The surface covered by the binder, a nanobody, lay on helices of the flagellar biosynthesis protein FlgN from Planctomycetaceae and mixed charged, polar and hydrophobic side chains. All structures and outcomes described here were computed, and none was measured.

Target sequence: MTANQPAEYLAFFKHRCEHCQILLALSEQQQAAISENQLDELLSIIGRKQRVLTLMEDTKREQPALWENWQTDREGLDSETRQRCEQYLAETESLLASLVQLEQQGTDQLKKNRDHTQAELQQISRSMKANDAYYDQGESPTHRFLDVGR

Starting nanobody: QVQLVESGGGLVQPGGSLRLSCAASGSDFRLSTMGWYRQAPGKQRELVAHILSYGTTDYADSVKGRFTISRDNAKNTVYLQMNSLKPEDTAVYYCNEEDLELALDGDGGDDSYNSWGQGTQVTVSS

Predicted complex (target, then binder):
Amino acid sequence: MTANQPAEYLAFFKHRCEHCQILLALSEQQQAAISENQLDELLSIIGRKQRVLTLMEDTKREQPALWENWQTDREGLDSETRQRCEQYLAETESLLASLVQLEQQGTDQLKKNRDHTQAELQQISRSMKANDAYYDQGESPTHRFLDVGR
Amino acid sequence: QVQLVESGGGLVQPGGSLRLSCAASGSDFRLSTMGWYRQAPGKQRELVAHILSYGTTDYADSVKGRFTISRDNAKNTVYLQMNSLKPEDTAVYYCNEEDLELALDGDGGDDSYNSWGQGTQVTVSS
């Protein structure tokens, strides 16, 4: 399973960098969808991101020697190939840092949207009790929405 | 269909400079890797440089230190700044666009996720 290790390392790190670039671009589109309350678009983006994450994990699982041996093998690569691999690794680290930050911003906005929706549902529930004082059912719609924004 | 339009080619003396531009339309530029390739008479097309969607660059050995690829995502444009030009740089230069998300679904032999411009001639002659 170890054909040309220099080319395999370069392709592996380049593909990881590209996958992270796709994730970041999708997360920027996700932020816009959250801000515009475009739920169908948001779900589509999440599915596309999950596909990329699955590919990244499959690649690591199928090529564990590349992932596990990099620190040992890097000194044996020609300097140009090593430098190219290290440039992809550094950019991947930078992209992941940006991705984590953007994901936190999206999570915070979703919590705000959830809190607003809960306040609206509580107001509707109070209005329903005031208008229709003779309900024999006690179940509140607010309970069903408590976990939407986590 | 993606369309790519190159410009900026021409005749220049050795040691001179040129800047190539490639305007892209019909694509999601942010999900694309952009590249410049060149083909000299009687030779195979070769990679000159590519730039990933968030700015990672890679260059052929023959142009490192002399050429710089860049992109402007707001204008959907990729550039190639070519300095210290040599007669060996004479070729038709082609812009390339690869849709990264479609490439994930490909088997490596399908060219449907790659688009090419018509080329611009660069001639370095004294």

Residues were numbered sequentially, without an antibody numbering scheme. The starting design could not be placed reliably on the target, so its contacts were unknown.

Trial 1 combined L52->I and Y54->E in CDR2, changing the branching of one side chain and making the other acidic. Predicted binding was weaker than for the start. The placement remained uncertain, and neither substitution could be blamed alone.

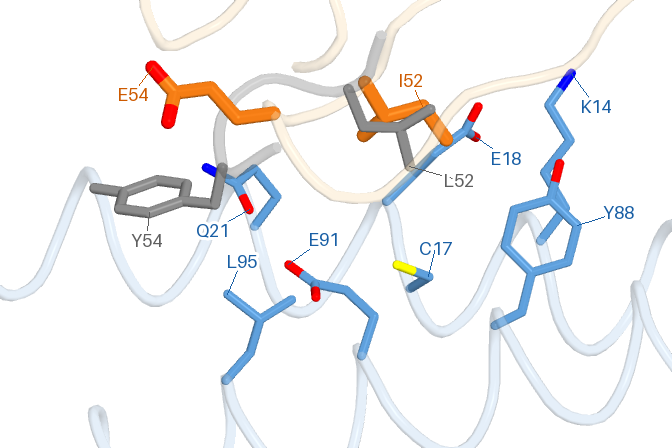
L52->I and Y54->E, with old side chains in gray, new ones in orange and target residues, including E18, Q21 and Y88, in blue. Each close-up shows one of several predicted models, with close polar atoms joined by dashes; the discussion ignores those that don't recur across predictions.

Trial 2, again from the start, made L31->K and T33->I in CDR1. The pair was predicted to impair binding. It added a charge and removed a hydroxyl, but no dependable structure showed which mattered.

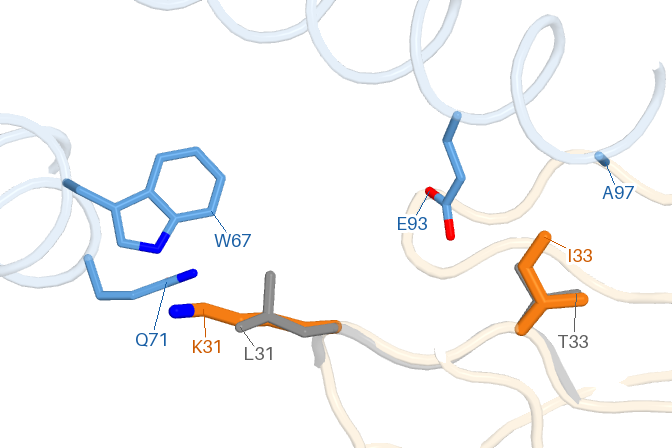
L31->K and T33->I near target W67, Q71 and E93, with the old binder superimposed on the new pose.

Trial 3 reversed a CDR3 charge with E98->R. This was predicted to be deleterious, and there were no trustworthy contacts to explain why.

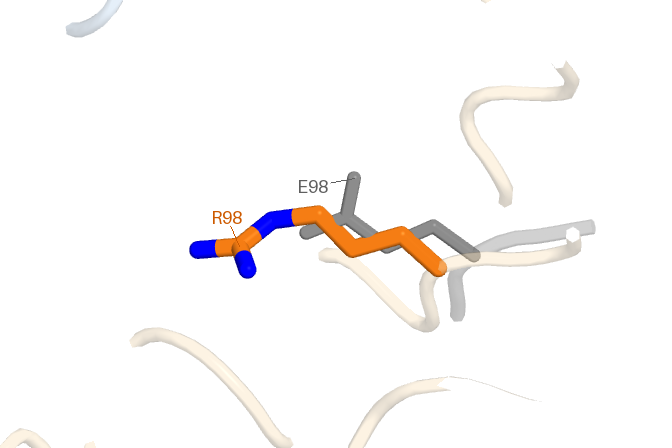
E98->R, with no target residue near enough to draw.

Trial 4 put a smaller ring in CDR2 through Y54->H. The substitution was expected to reduce affinity, and the binder's position stayed unresolved.

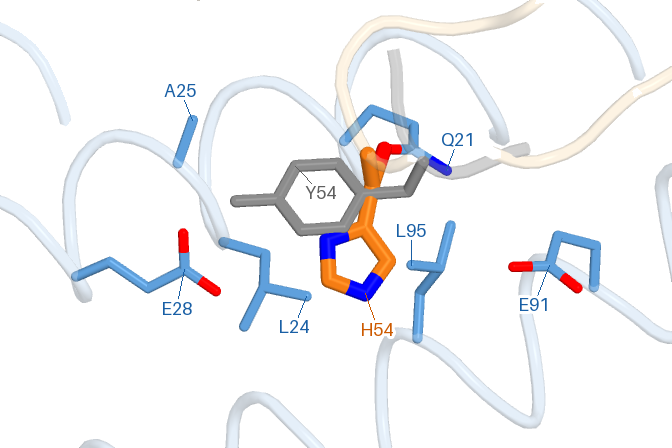
Y54->H near target Q21, L24 and E28.

Trial 5 made a CDR3 side chain aromatic with L100->F. It was predicted to be neutral, gave no defined binding mode and was not kept.

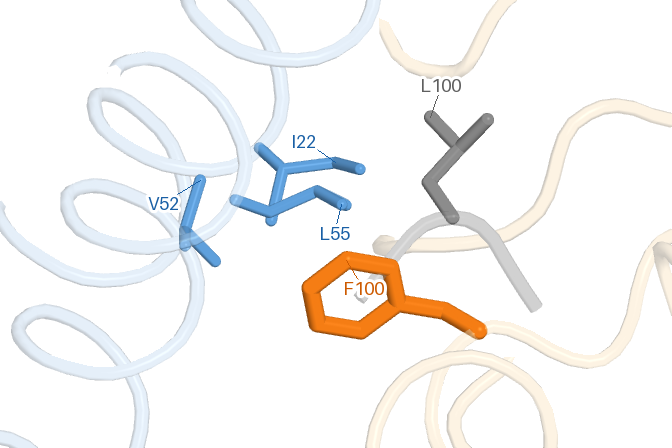
L100->F near target I22, V52 and L55, with the old binder superimposed on the new pose.

Trial 6 paired D28->L in CDR1 with Y54->H. Predicted binding was weaker, as with the histidine alone, and the interface was still undefined.

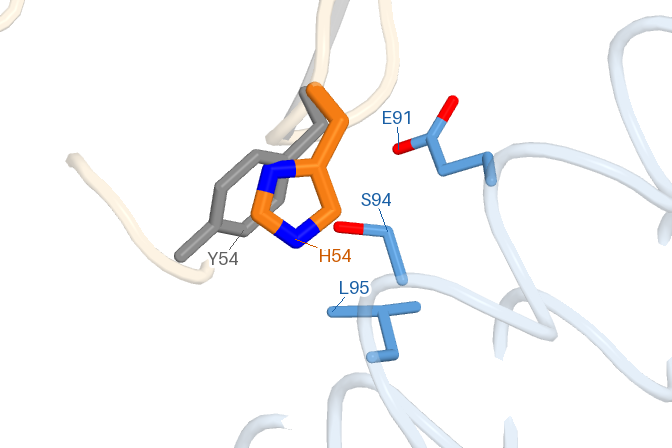
Y54->H near target E91, S94 and L95, with the old binder overlaid on the new pose.

Trial 7 added one acid to CDR2 and lengthened another, through S53->D and D58->E. Together they were predicted to weaken binding, for reasons the uncertain placement left open. The start remained the best design so far.

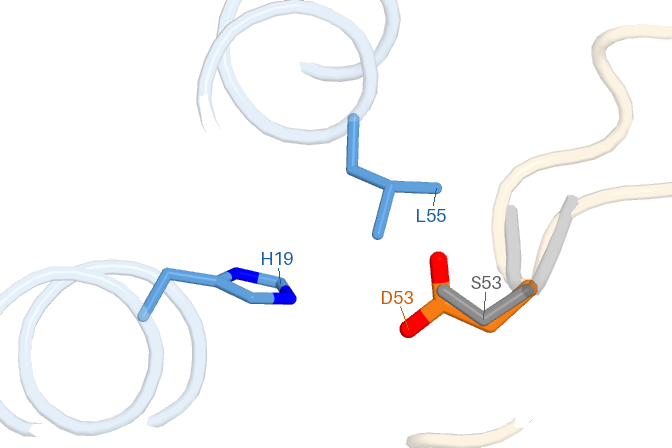
S53->D near target H19 and L55, with the old binder overlaid on the new pose.

Trial 8 introduced a long, positive side chain with Y54->R. Predicted binding was far stronger, and the substitution was carried forward. The binder now took a defined position, in which R54 formed a salt bridge with target E28, lay against target Q21 and L24, and made a backbone hydrogen bond to Q21. Arginine's reach and charge probably anchored the loop in a way that tyrosine and histidine could not.

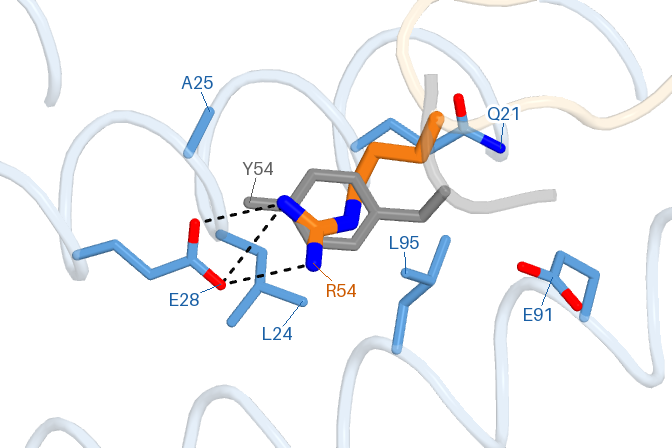
Y54->R near target Q21, L24 and E28.

Trial 9 combined T56->F and L100->F. Binder T56 had hydrogen-bonded to target Q21 and touched Y88, while binder L100 had rested on target E18. The pair was predicted to improve binding and was retained. F56 lay against target Q87, Y88 and E91, and F100 reached target H19, I22, V52 and L55. Broader burial by the rings plausibly outweighed the lost hydrogen bond, although their contributions were not separated.

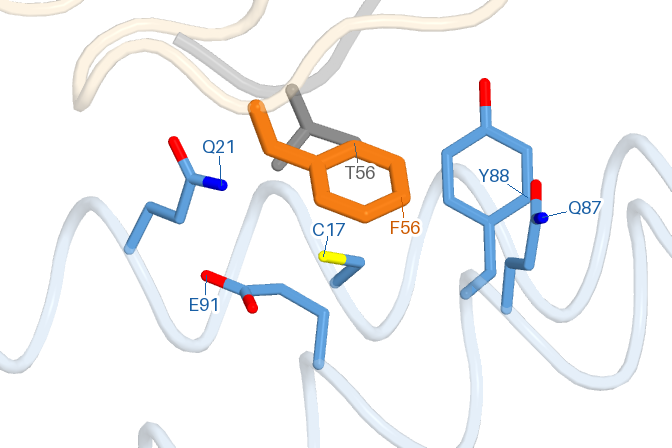
T56->F near target Q21, Q87, Y88 and E91.

Trial 10 made D58->E, where the aspartate had formed a salt bridge with target R84 and both hydrogen-bonded to and touched target Y88. This was predicted to impair binding severely and was discarded. Glutamate kept the same interactions, although binder F100 lost contact with target V52. The extra methylene may have shifted the binder, but the contacts did not explain so large an effect.

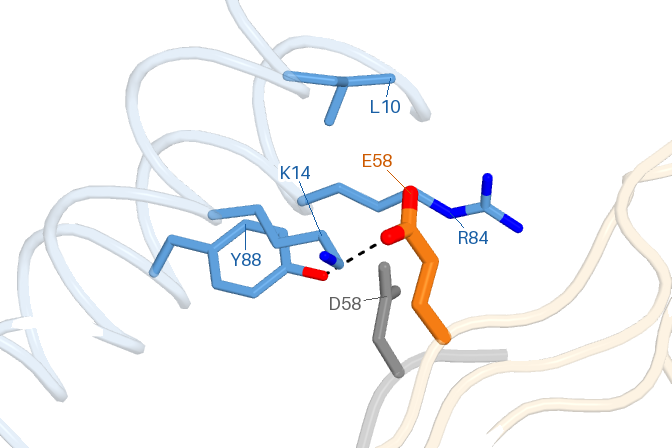
D58->E near target K14, R84 and Y88.

Trial 11 introduced L31->V and F100->I. Binder L31 had grazed target I22, A25 and R48, and binder F100 had covered target H19, I22, V52 and L55. Predicted binding was essentially unchanged, so neither was adopted. V31 brushed target I22 and A25, while I100 sat against target E18 and I22, suggesting that position 100 tolerated a smaller hydrophobic residue.

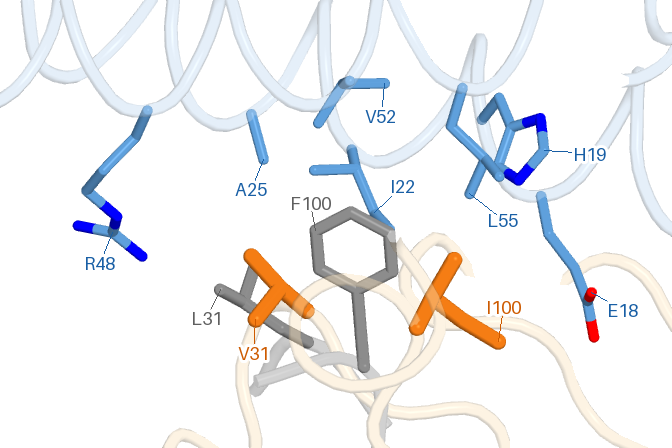
F100->I and L31->V near target E18, I22, A25 and V52.

Trial 12 made F56->Y and D58->L, altering the ring beside target Q87, Y88 and E91 and the acid that engaged target R84 and Y88. The pair was expected to reduce affinity sharply and was dropped. The binder no longer had a reliable placement. Loss of the salt bridge was a plausible cause, though the added hydroxyl could also have contributed.

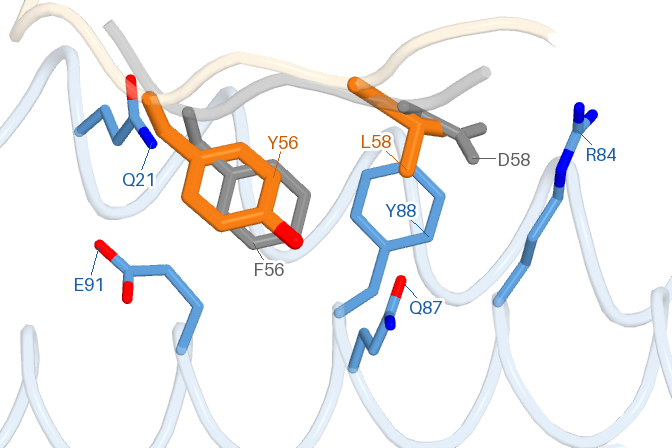
F56->Y and D58->L near target R84, Q87, Y88 and E91.

Trial 13 combined D28->N with A103->W in CDR3. Binder D28 had only skimmed target R48, and A103 had no persistent partner. The substitutions were predicted to be beneficial, and both were kept. N28 made no lasting contact, whereas W103 lay against target H19 and L55. The gain could have come from that packing, from removing a negative charge, or from both.

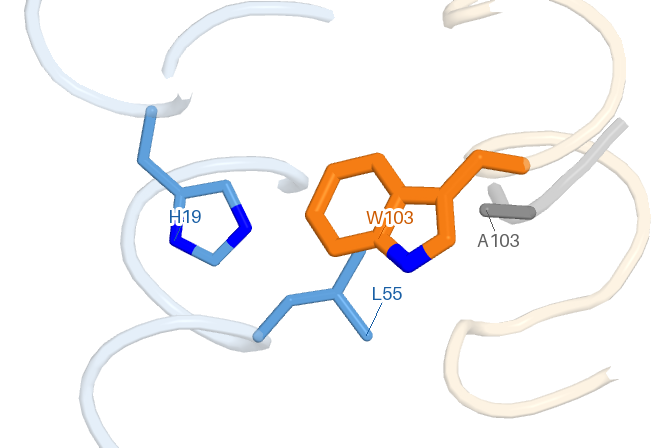
A103->W near target H19 and L55.

Trial 14 tested R54->H, replacing the arginine that engaged target Q21, L24 and E28. Predicted binding was weaker, so arginine stayed. Histidine touched target Q21 and A25 but lacked the salt bridge and backbone hydrogen bond, supporting the inference that this site suited a long cation.

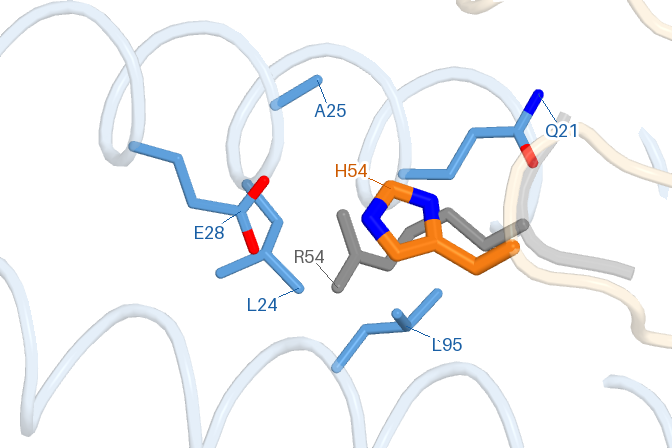
R54->H near target Q21, L24, A25 and E28.

Trial 15 made L31->Y and F100->L. In the best design so far, L31 had only grazed target A25, and F100 had rested on target I22. The combination was predicted to be neutral and was set aside. Y31 contacted target I22, A25 and L26 and hydrogen-bonded to Q29, while L100 met target E18 and I22. Binder W103, however, lost its contact with target H19, so gains and losses may have cancelled.

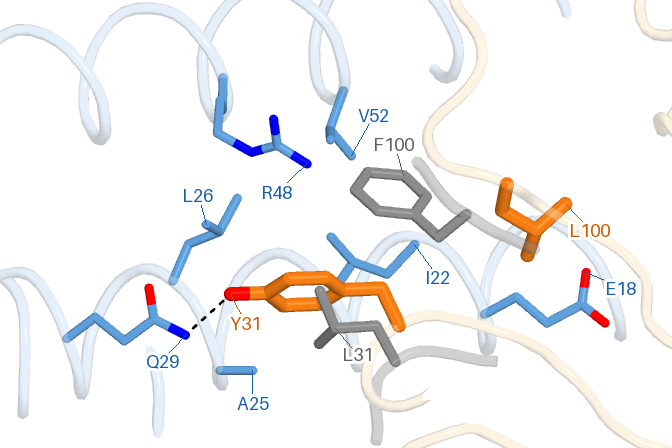
L31->Y and F100->L near target E18, I22, A25, L26 and Q29.

Trial 16 combined E98->R with the reversion W103->A. Binder E98 had formed a salt bridge with target K14 but sat near the similarly charged target E18, and W103 had covered target H19 and L55. The pair was predicted to strengthen binding and was retained. R98 formed a salt bridge with target E18 and a hydrogen bond with H15, although it lay near the positive K14. Binder D111 gained a hydrogen bond to target H19, while A103 only brushed target R51 and L55, and binder L104 lost its packing against R51. The new polar network probably outweighed the lost packing, but neither substitution was isolated in this background. E98->R alone had been predicted to impair binding in trial 3, so its value may have depended on an already positioned binder.

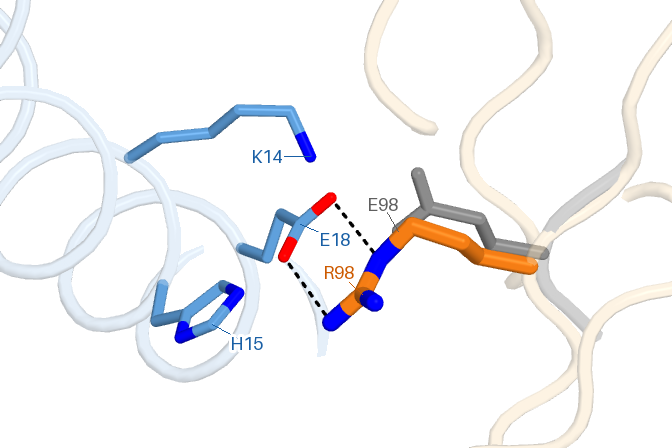
E98->R near target K14, H15 and E18.

The best design overall came from trial 16 and carried D28->N, Y54->R, T56->F, E98->R and L100->F. Its interface was modelled with confidence, and its predicted binding was far stronger than that of the start.

Final sequence: QVQLVESGGGLVQPGGSLRLSCAASGSNFRLSTMGWYRQAPGKQRELVAHILSRGFTDYADSVKGRFTISRDNAKNTVYLQMNSLKPEDTAVYYCNERDFELALDGDGGDDSYNSWGQGTQVTVSS

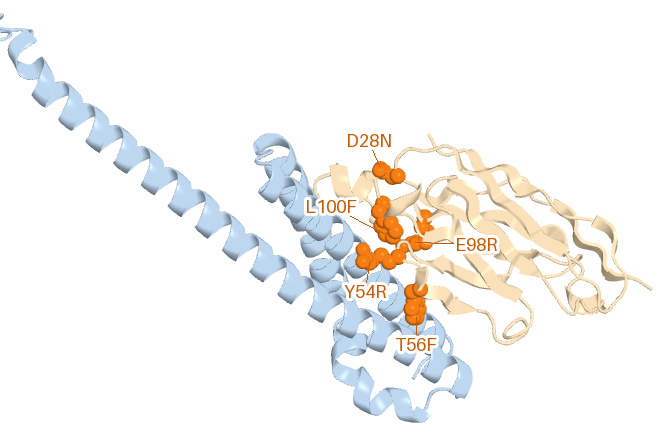
The whole final complex, with the target in pale blue, the binder in pale orange and side chains that differ from the start as orange spheres.

Overall, the predictions favored a binder anchored through CDR2, with arginine at 54 reaching target E28 and aspartate at 58 engaging target R84 and Y88. Binder L52 and F56 packed around target Y88, and binder S53 hydrogen-bonded to target Q21. In CDR3, they favored a hydrophobic residue at 100 over target I22 and arginine at 98 facing target E18, although these choices, like F56, rested on paired substitutions. The unchanged binder acids E101 and D105 paired with target R48. The predictions argued against histidine at 54, a longer acid at 58, and leucine at 58 together with tyrosine at 56. Extra contacts from position 31 brought no net predicted gain in the combination tried.